# Mutating an antibody Fv against ribosomal protein L29

The target was 50S ribosomal protein L29 from Candidatus Aenigmatarchaeota archaeon.

Target sequence: MLKDINDIKDTYNKIRQIESKLHKVKTLHSLGKLGIKETKSELLSLEGELNVLIKELPATERHYYYYKRLYGHPVKPAGKVHRSANR

Starting Fv, numbered sequentially along each chain: VH: EVQLVESGGALVQPGRSLRLSCAASGFTVSRSTMHWVRQAPGKGLEWVSGIFPGRDDAGYADSVKGRFTISRDNAKNSLYLQVNSLRAEDTALYYCVKFPPPFLYGPNPEDYSNYWGQGTLVTVSS VL: DIVMTQFPLSLPVTPGEPASISCRSSQSVLGTFGTYALDWYLQKPGQSPQLLIYLASKRYSGVPDRFSGSGSGTDFTLKISRVEAEDVGVYYCMQEYDDPTFGQGTRLEIK

Co-folded model of the target and the binder:
Amino acid sequence: MLKDINDIKDTYNKIRQIESKLHKVKTLHSLGKLGIKETKSELLSLEGELNVLIKELPATERHYYYYKRLYGHPVKPAGKVHRSANR
Amino acid sequence: EVQLVESGGALVQPGRSLRLSCAASGFTVSRSTMHWVRQAPGKGLEWVSGIFPGRDDAGYADSVKGRFTISRDNAKNSLYLQVNSLRAEDTALYYCVKFPPPFLYGPNPEDYSNYWGQGTLVTVSS
Amino acid sequence: DIVMTQFPLSLPVTPGEPASISCRSSQSVLGTFGTYALDWYLQKPGQSPQLLIYLASKRYSGVPDRFSGSGSGTDFTLKISRVEAEDVGVYYCMQEYDDPTFGQGTRLEIK
């Protein structure tokens, strides 16, 4: 049911790939190299794939993803071997 | 001051529906993950449903899947729980809740705030 | 679902003595960010639950320093260094690594 750590990392990698594609589509449109109809179709498809991937994550990882999208630059996670506290 | 005020609980027959509401003030519901937690009389706490900020991403306990729907109204800063096909085992005090996020995000203590309402009572009895 | 198991379920204590409550999760609640998604709540008689500890070990604002949380992996502990009469109630651990789940509760009472 819940993904193990490697499955979570693989899912994050796929999410990053989709986010890169979303950025590329938006850029091509802003440069006039992709029409409005094609842009809408591509964005809808990519957003659908993204939603499926996000919903595969455990709730804590989904919560983090949405926080990042809303608030931007989150504090980097501190590992158990790291001495730095969030400040 | 932060407040969460639940309403809509009632005494109803099995198979009926209710709409539970949670009016929030002092913070923005749409920027938080919000939850419903219930407590049957004399029993422990049970998570029911949660809704993430932004997109239409919600979770449900197995006991309520397909019967309950969580939603929010950003303009009214309110959270809702539509409770359908009610059963005797749904009898409980229903709380509207914000948990602290389960990660470190920044130094602002308000990001880690916890809020509970007073609860609204749903009684399902023939 | 992640099952949270508390023990003991009933904890009679003498005022001024220490208390310890254990919580075990059926799987790790460690997020990829290096923190444990584990909270402790106290529900006093007739009240809504109140947060004591979050992220396994961080005391919530206004919580006395006689309360402390520790643990890692799947095993977590709430300690009260000197129990006071106002500490009576039911203590719950809760994980938020996935869809939240609560332990069964530990009833702390004065003997």

All structures and binding outcomes here were computed rather than measured, so each is a prediction.

## Step 1

The mutations were heavy Phe52→Val, Asp56→Glu and Pro107→Met, with light Tyr97→Arg. Heavy Phe52 had rested against target Ala59, Arg62, His63 and Tyr66, heavy Asp56 had grazed target Lys55, and heavy Pro107 had lacked a stable partner. Light Tyr97 had lain along target Pro58 to Thr60, pairing backbone to backbone.

The variant was predicted to come out behind the starting design, which remained the current lead. It could not be placed reliably on the target, so contacts offered no explanation.

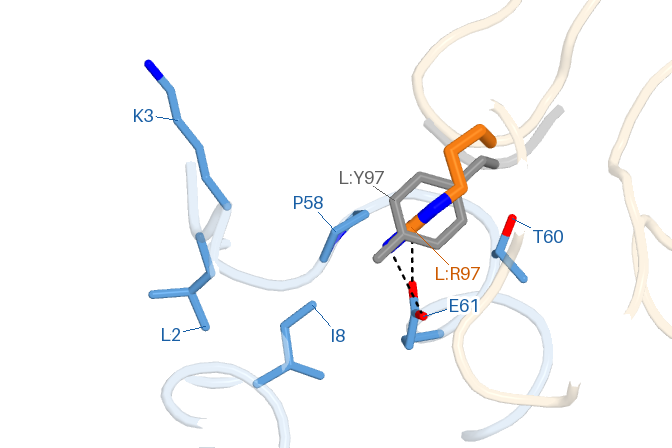
Light Tyr97→Arg near target Pro58, Thr60 and Glu61, with the old side chain gray, the new one orange and target residues blue. Throughout, dashed lines are the polar contacts of just the one model drawn; the discussion ignores those that don't recur across predictions.

## Step 2

Heavy Phe52→Leu, Phe103→Tyr and Pro107→Thr came together. Both phenylalanines had touched target His63, and heavy Phe103 had also met target Tyr64 and Tyr67.

The Fv carrying these mutations underperformed the current lead in predicted binding. In a shifted pose, heavy Leu52 lost target Ala59, while heavy Tyr103 hydrogen-bonded to target His63 but left Tyr67. The new bond may not have repaid the lost packing.

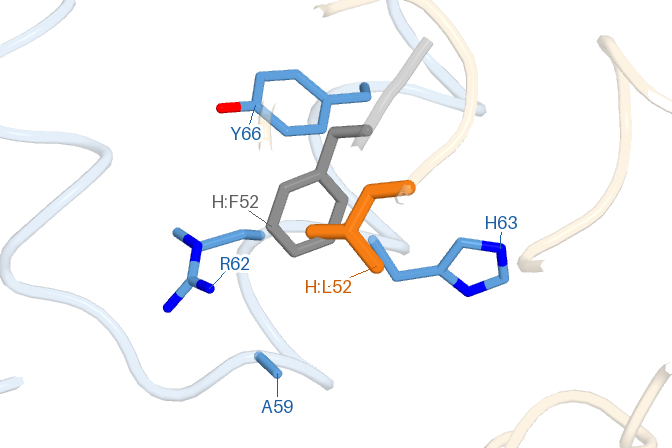
Heavy Phe52→Leu beside target Ala59, Arg62, His63 and Tyr66.

## Step 3

Heavy Pro53→Leu and Asp57→Asn accompanied light Tyr36→Asp, a site without lasting contact. Heavy Pro53 had touched target Tyr66 and Leu70. Heavy Asp57 had formed a salt bridge with target Arg62 and a hydrogen bond with Tyr66.

As modelled, the variant engaged the target less strongly than the current lead. The Fv moved, heavy Leu53 met target His63 and Tyr67, and heavy Asn57 made only a hydrogen bond to target Arg62. Replacing a charge pair with a neutral amide contact plausibly contributed.

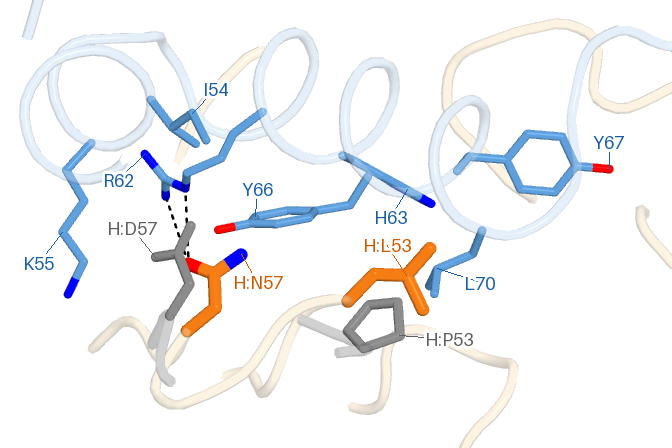
Heavy Asp57→Asn and Pro53→Leu with target Arg62, His63, Tyr66 and Tyr67.

## Step 4

This step combined heavy Thr33→Val and Tyr105→Asn with light Phe33→His. Heavy Thr33 had hydrogen-bonded to target His63, heavy Tyr105 had lain against target Tyr67, Tyr71 and Pro74 while bonding to nearby backbone, and light Phe33 had touched target Glu61 and Tyr64.

The variant was expected to come out about level with the current lead, which was retained. The pose changed, with heavy Val33 still on target His63, light His33 still on target Tyr64, and heavy Asn105 only skimming target Tyr67. The lost tyrosine contacts perhaps mattered less than their extent suggested.

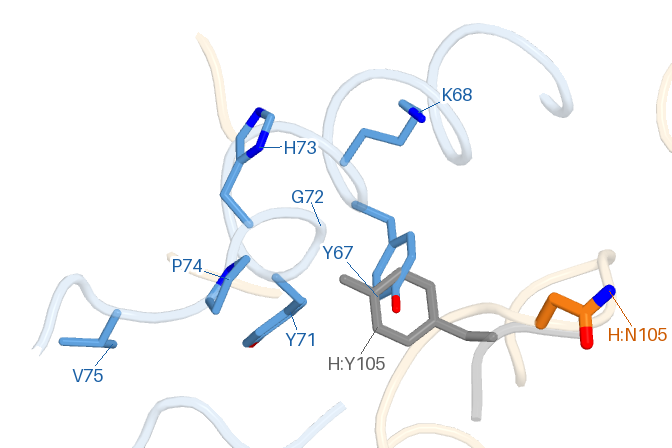
Heavy Tyr105→Asn near target Tyr67, Tyr71, Pro74 and Val75.

## Step 5

Heavy Phe52→Trp and Phe103→Ile replaced the rings that had both contacted target His63.

This Fv fell far short of the current lead in computed binding. No dependable pose emerged, so crowding by tryptophan and loss of aromatic packing with isoleucine remained guesses.

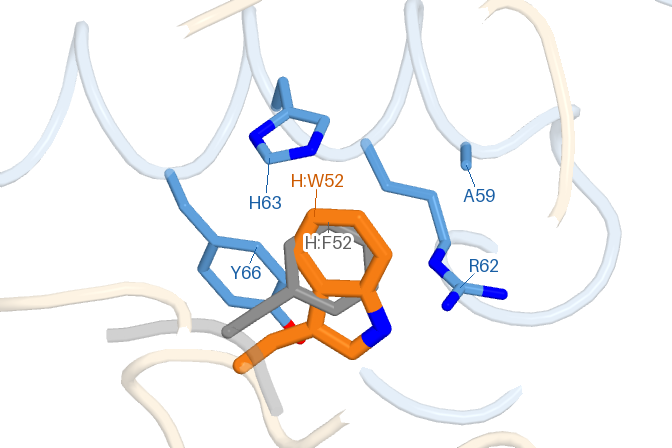
Heavy Phe52→Trp with target Ala59, Arg62, His63 and Tyr66.

## Step 6

Heavy Pro53→Met was paired with light Thr32→Ser. The proline had touched target Tyr66 and Leu70, while the threonine had touched target Ile5 and hydrogen-bonded to Glu61.

The variant was predicted to engage the target more strongly than the current lead, and both mutations were carried forward. Heavy Met53 reached target His63 and Tyr67 as well as Tyr66 and Leu70. Light Ser32 gave up packing but kept its hydrogen bonds. Flexible methionine probably covered the helix face more fully, although its effect was not isolated.

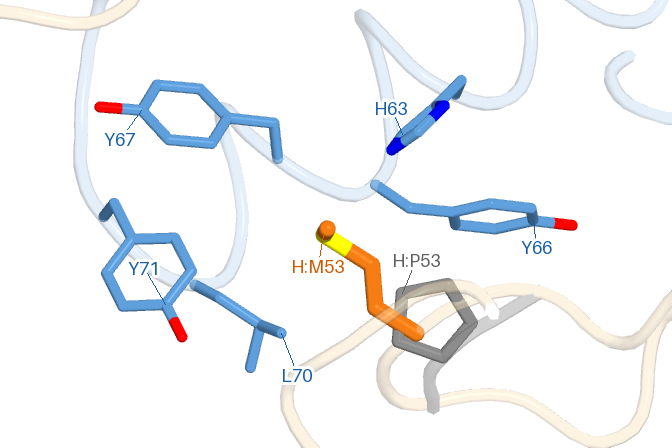
Heavy Pro53→Met beside target His63, Tyr66, Tyr67 and Leu70.

## Step 7

The mutations were heavy Arg31→Tyr and Phe103→Ser. The arginine had hydrogen-bonded to target Tyr71, and the phenylalanine had sat among target His63, Tyr64 and Tyr67.

The prediction put this pair behind the current lead. Heavy Tyr31 touched target Leu70 and kept a backbone bond to Tyr71, but heavy Ser103 merely brushed target Thr60. A small polar side chain likely left the aromatic patch poorly covered.

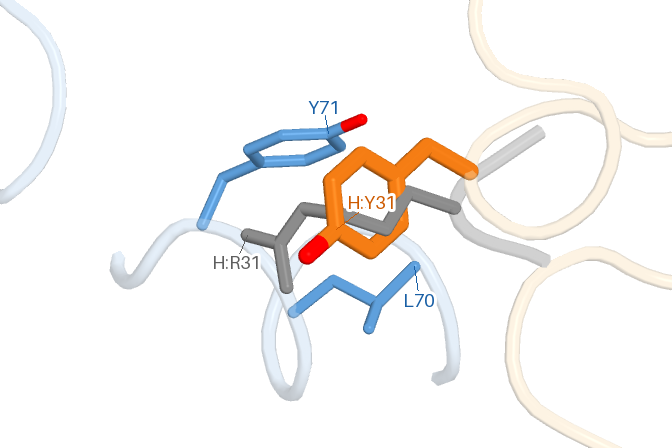
Heavy Arg31→Tyr next to target Leu70 and Tyr71.

## Step 8

Heavy Met53→Pro, a reversion, came with heavy Leu104→Pro. The methionine had spanned target His63, Tyr66, Tyr67 and Leu70, and the leucine had touched target Pro77.

The Fv carrying both prolines underperformed the current lead in modelled binding. Heavy Pro53 only grazed target Tyr66 and Leu70, and heavy Pro104 had no persistent contact. This fitted a useful role for methionine, though the second mutation may have contributed.

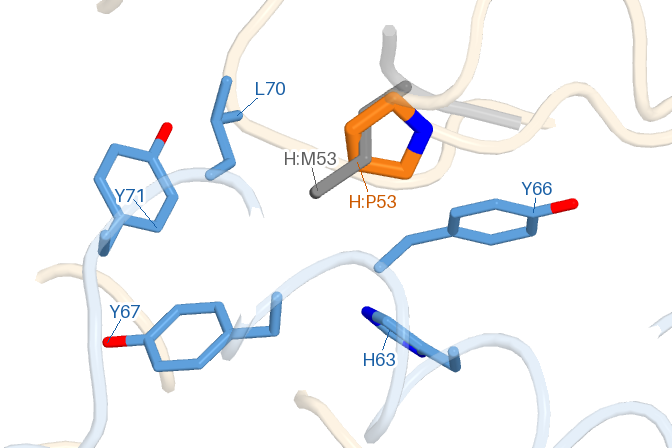
Heavy Met53→Pro near target His63, Tyr66, Tyr67 and Leu70.

## Step 9

Heavy Phe52→Met, Met53→His and Tyr105→Trp joined light Tyr97→Val. The old heavy residues had lined the target helix between Ala59 and Leu70, and light Tyr97 had touched target Leu2, Pro58 and Thr60.

The variant was computed to engage the target far less strongly than the current lead. Its placement was too uncertain to trace the loss to any contact.

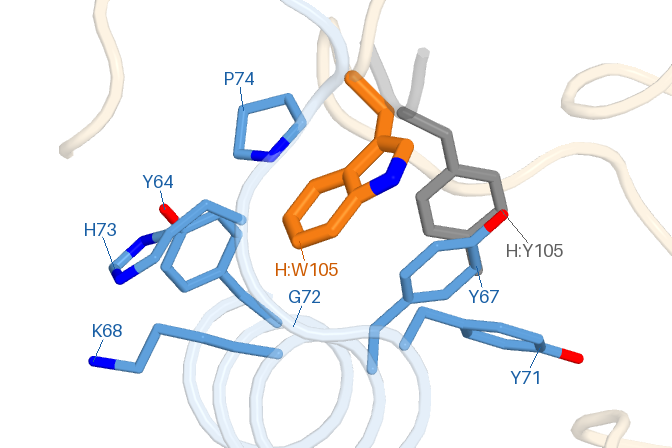
Heavy Tyr105→Trp with target Tyr64, Tyr67, Lys68 and Tyr71.

## Step 10

This step made heavy Thr33→Val, Gly54→Asp and Tyr105→Glu. The threonine had hydrogen-bonded to target His63, the glycine had lacked a regular partner, and the tyrosine had leaned on target Tyr67.

The variant was predicted to come out ahead of the current lead and replaced it. In a shifted pose, heavy Val33 stayed on target His63, heavy Asp54 met target Tyr66, and heavy Glu105 made only glancing contacts. Heavy Asp56 gained a backbone hydrogen bond to target Lys55, and heavy Arg55 no longer sat near target Arg69. Closer CDR-H2 packing and less charge repulsion may explain the gain.

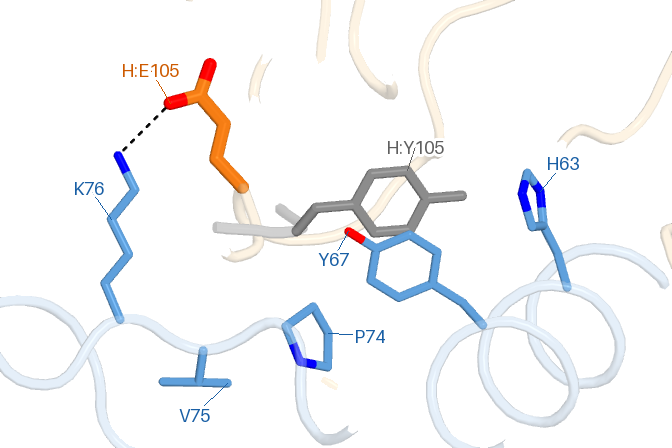
Heavy Tyr105→Glu near target Tyr67, Pro74, Val75 and Lys76.

## Step 11

Heavy Asp57→Ser accompanied light Gly34→Ser and Tyr97→Asn. The aspartate had bonded to target Arg62 and Tyr66, the glycine had made no stable contact, and the tyrosine had covered target Leu2, Pro58 and Thr60.

This Fv greatly underperformed the current lead in predicted binding. Losing the salt bridge was a possible cause, as in step 3, but there was no trustworthy pose to check.

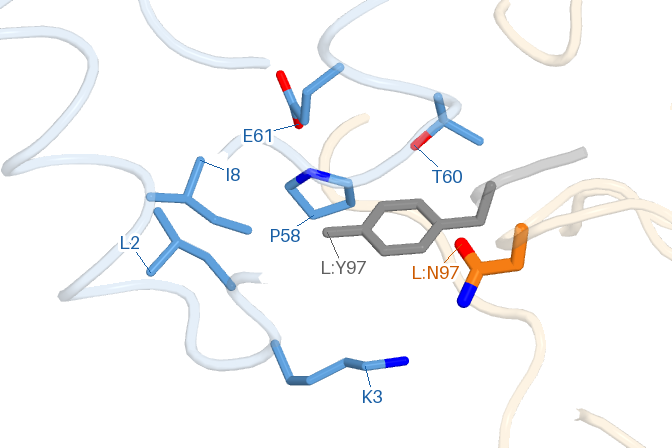
Light Tyr97→Asn beside target Leu2, Pro58, Thr60 and Glu61.

## Step 12

Heavy Phe52→Tyr, Asp54→Ser and Phe103→Trp came with light Phe33→Asp. The old heavy residues had covered the helix around target His63 and Tyr66, and light Phe33 had touched target Thr60 and Tyr64.

As modelled, the variant engaged the target far more weakly than the current lead. Heavy Ser54 and Trp103 kept their predecessors' partners, but heavy Tyr52 lost target Arg62 and light Asp33 left target Thr60 and Tyr64. A carboxylate probably suited that aromatic surface poorly.

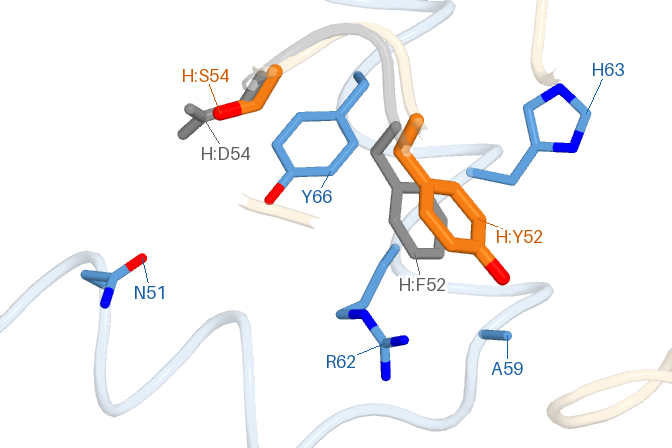
Heavy Phe52→Tyr and Asp54→Ser with target Ala59, Arg62, His63 and Tyr66.

## Step 13

Heavy Phe52→Tyr recurred with heavy Asp54→Met and Pro101→Gly. The phenylalanine and proline had shared target His63, and the aspartate had touched target Tyr66.

The variant was expected to come out behind the current lead. Heavy Met54 spread across target Asn51, Ile54, Lys55 and Tyr66. However, the pose moved, heavy Tyr52 kept only target Ala59, and heavy Asp57 lost target Tyr66. Added packing at the edge apparently failed to offset losses at the centre.

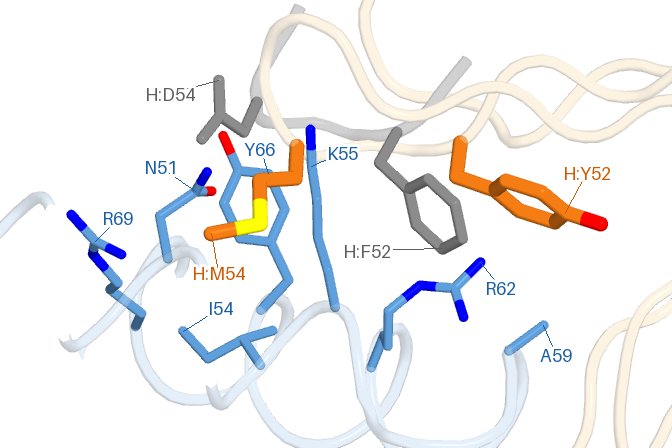
Heavy Phe52→Tyr and Asp54→Met near target Asn51, Lys55, Ala59 and Tyr66.

## Step 14

Heavy Val33→Pro, Leu104→Pro and Gly106→Pro joined light Ser32→Thr. The valine had touched target His63, the leucine and glycine had only skimmed the target, and the serine had hydrogen-bonded to target Glu61.

This Fv roughly matched the current lead in computed binding and was not adopted. Heavy Pro33 kept target His63, the other new prolines made no lasting contact, and light Thr32 added packing against target Ile5, Ile8 and Glu61. Small gains and losses may have cancelled.

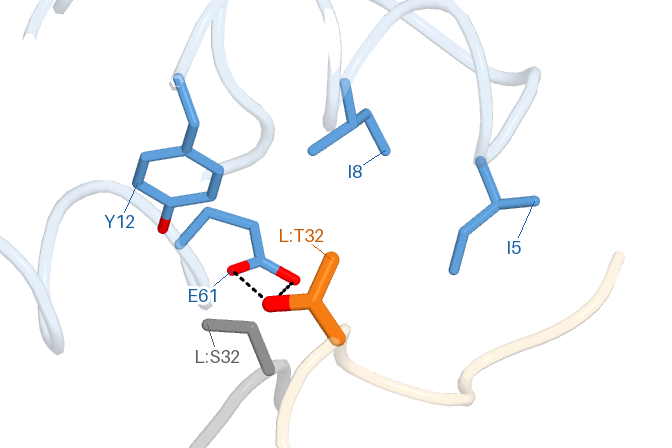
Light Ser32→Thr beside target Ile5, Ile8, Tyr12 and Glu61.

## Step 15

The mutations were heavy Phe103→Ser and Pro107→Leu, with light Asp98→Phe. The phenylalanine had contacted target His63, Tyr64 and Tyr67, and the proline had grazed target Tyr67 and Tyr71. The aspartate had touched target Leu2 and Pro58 and hydrogen-bonded to the Ala59 backbone.

The variant was predicted to engage the target much less strongly than the current lead. In an altered pose, heavy Leu107 met target Tyr67 and Pro74, and light Phe98 met target Met1 and Pro58. Heavy Ser103 again missed the aromatic patch, which together with the lost hydrogen bond likely outweighed these additions.

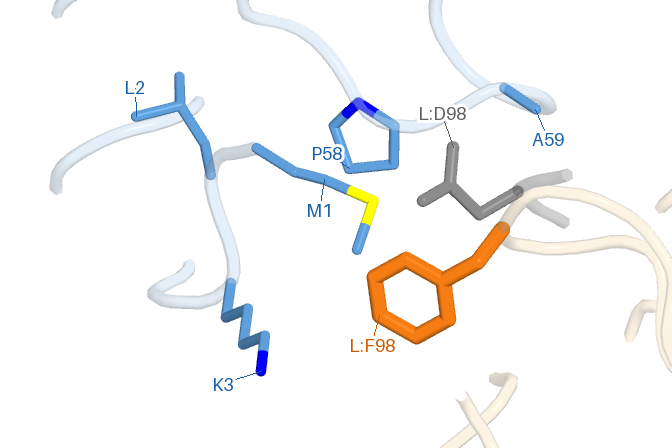
Light Asp98→Phe with target Met1, Leu2, Pro58 and Ala59.

## Step 16

Heavy Arg55→Pro and Pro107→Arg came with light Phe33→Leu and Tyr97→Arg. The old heavy residues had made little or no contact. Light Phe33 had touched target Thr60 and Tyr64, and light Tyr97 had touched target Leu2, Pro58 and Thr60.

The prediction put the variant ahead of the current lead, and all four mutations were kept. Light Arg97 preserved backbone pairing with target Thr60 and formed a salt bridge with Glu61, while light Leu33 stayed on target Tyr64. Heavy Pro55 and Arg107 remained peripheral, but the pose shifted and heavy Glu105 paired with target Lys68. Better charge matching was a likely reason. Light Arg97 had also appeared in the losing set of step 1, so any benefit seemed to depend on context.

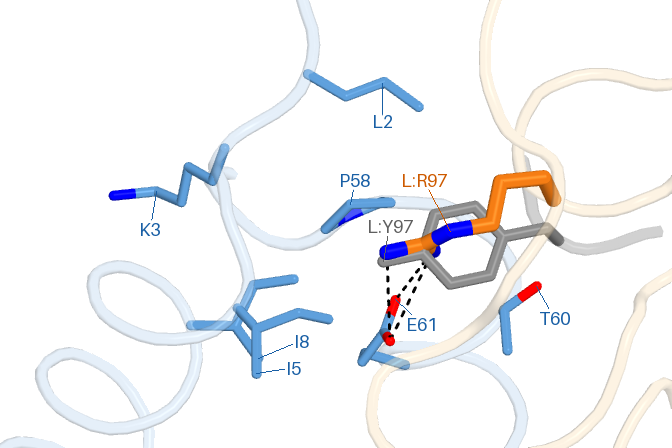
Light Tyr97→Arg near target Leu2, Pro58, Thr60 and Glu61.

## The resulting design and the target's preferences

Step 16 gave the best design overall, predicted to bind far better than the start, with moderate confidence in its interface. It carried heavy Val33, Met53, Asp54, Pro55, Glu105 and Arg107, and light Ser32, Leu33 and Arg97.

Final sequence: VH: EVQLVESGGALVQPGRSLRLSCAASGFTVSRSVMHWVRQAPGKGLEWVSGIFMDPDDAGYADSVKGRFTISRDNAKNSLYLQVNSLRAEDTALYYCVKFPPPFLEGRNPEDYSNYWGQGTLVTVSS VL: DIVMTQFPLSLPVTPGEPASISCRSSQSVLGSLGTYALDWYLQKPGQSPQLLIYLASKRYSGVPDRFSGSGSGTDFTLKISRVEAEDVGVYYCMQERDDPTFGQGTRLEIK

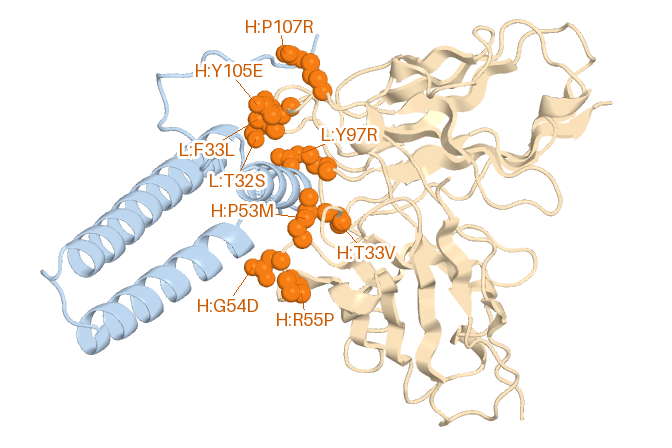
The whole final complex, with the target pale blue, the binder pale orange and side chains that differ from the start as orange spheres.

The predictions favored nonpolar cover over target His63, Tyr64, Tyr66 and Tyr67, supplied by phenylalanines at heavy 52 and 103, methionine at heavy 53 and leucine or a ring at light 33. Around this core they favored complementary charges: heavy Asp57 with target Arg62, heavy Glu105 with target Lys68, and light Arg97 with target Glu61. The preferred designs also kept serine or threonine at light 32 bonded to target Glu61, and light Asp98 bonded to the target Ala59 backbone.

The predictions disfavored every set that replaced heavy Phe52, Asp57 or Phe103, even conservatively, as well as those placing aspartate at light 33 or phenylalanine at light 98. Because mutations always came in groups, these preferences for single positions remained inferences.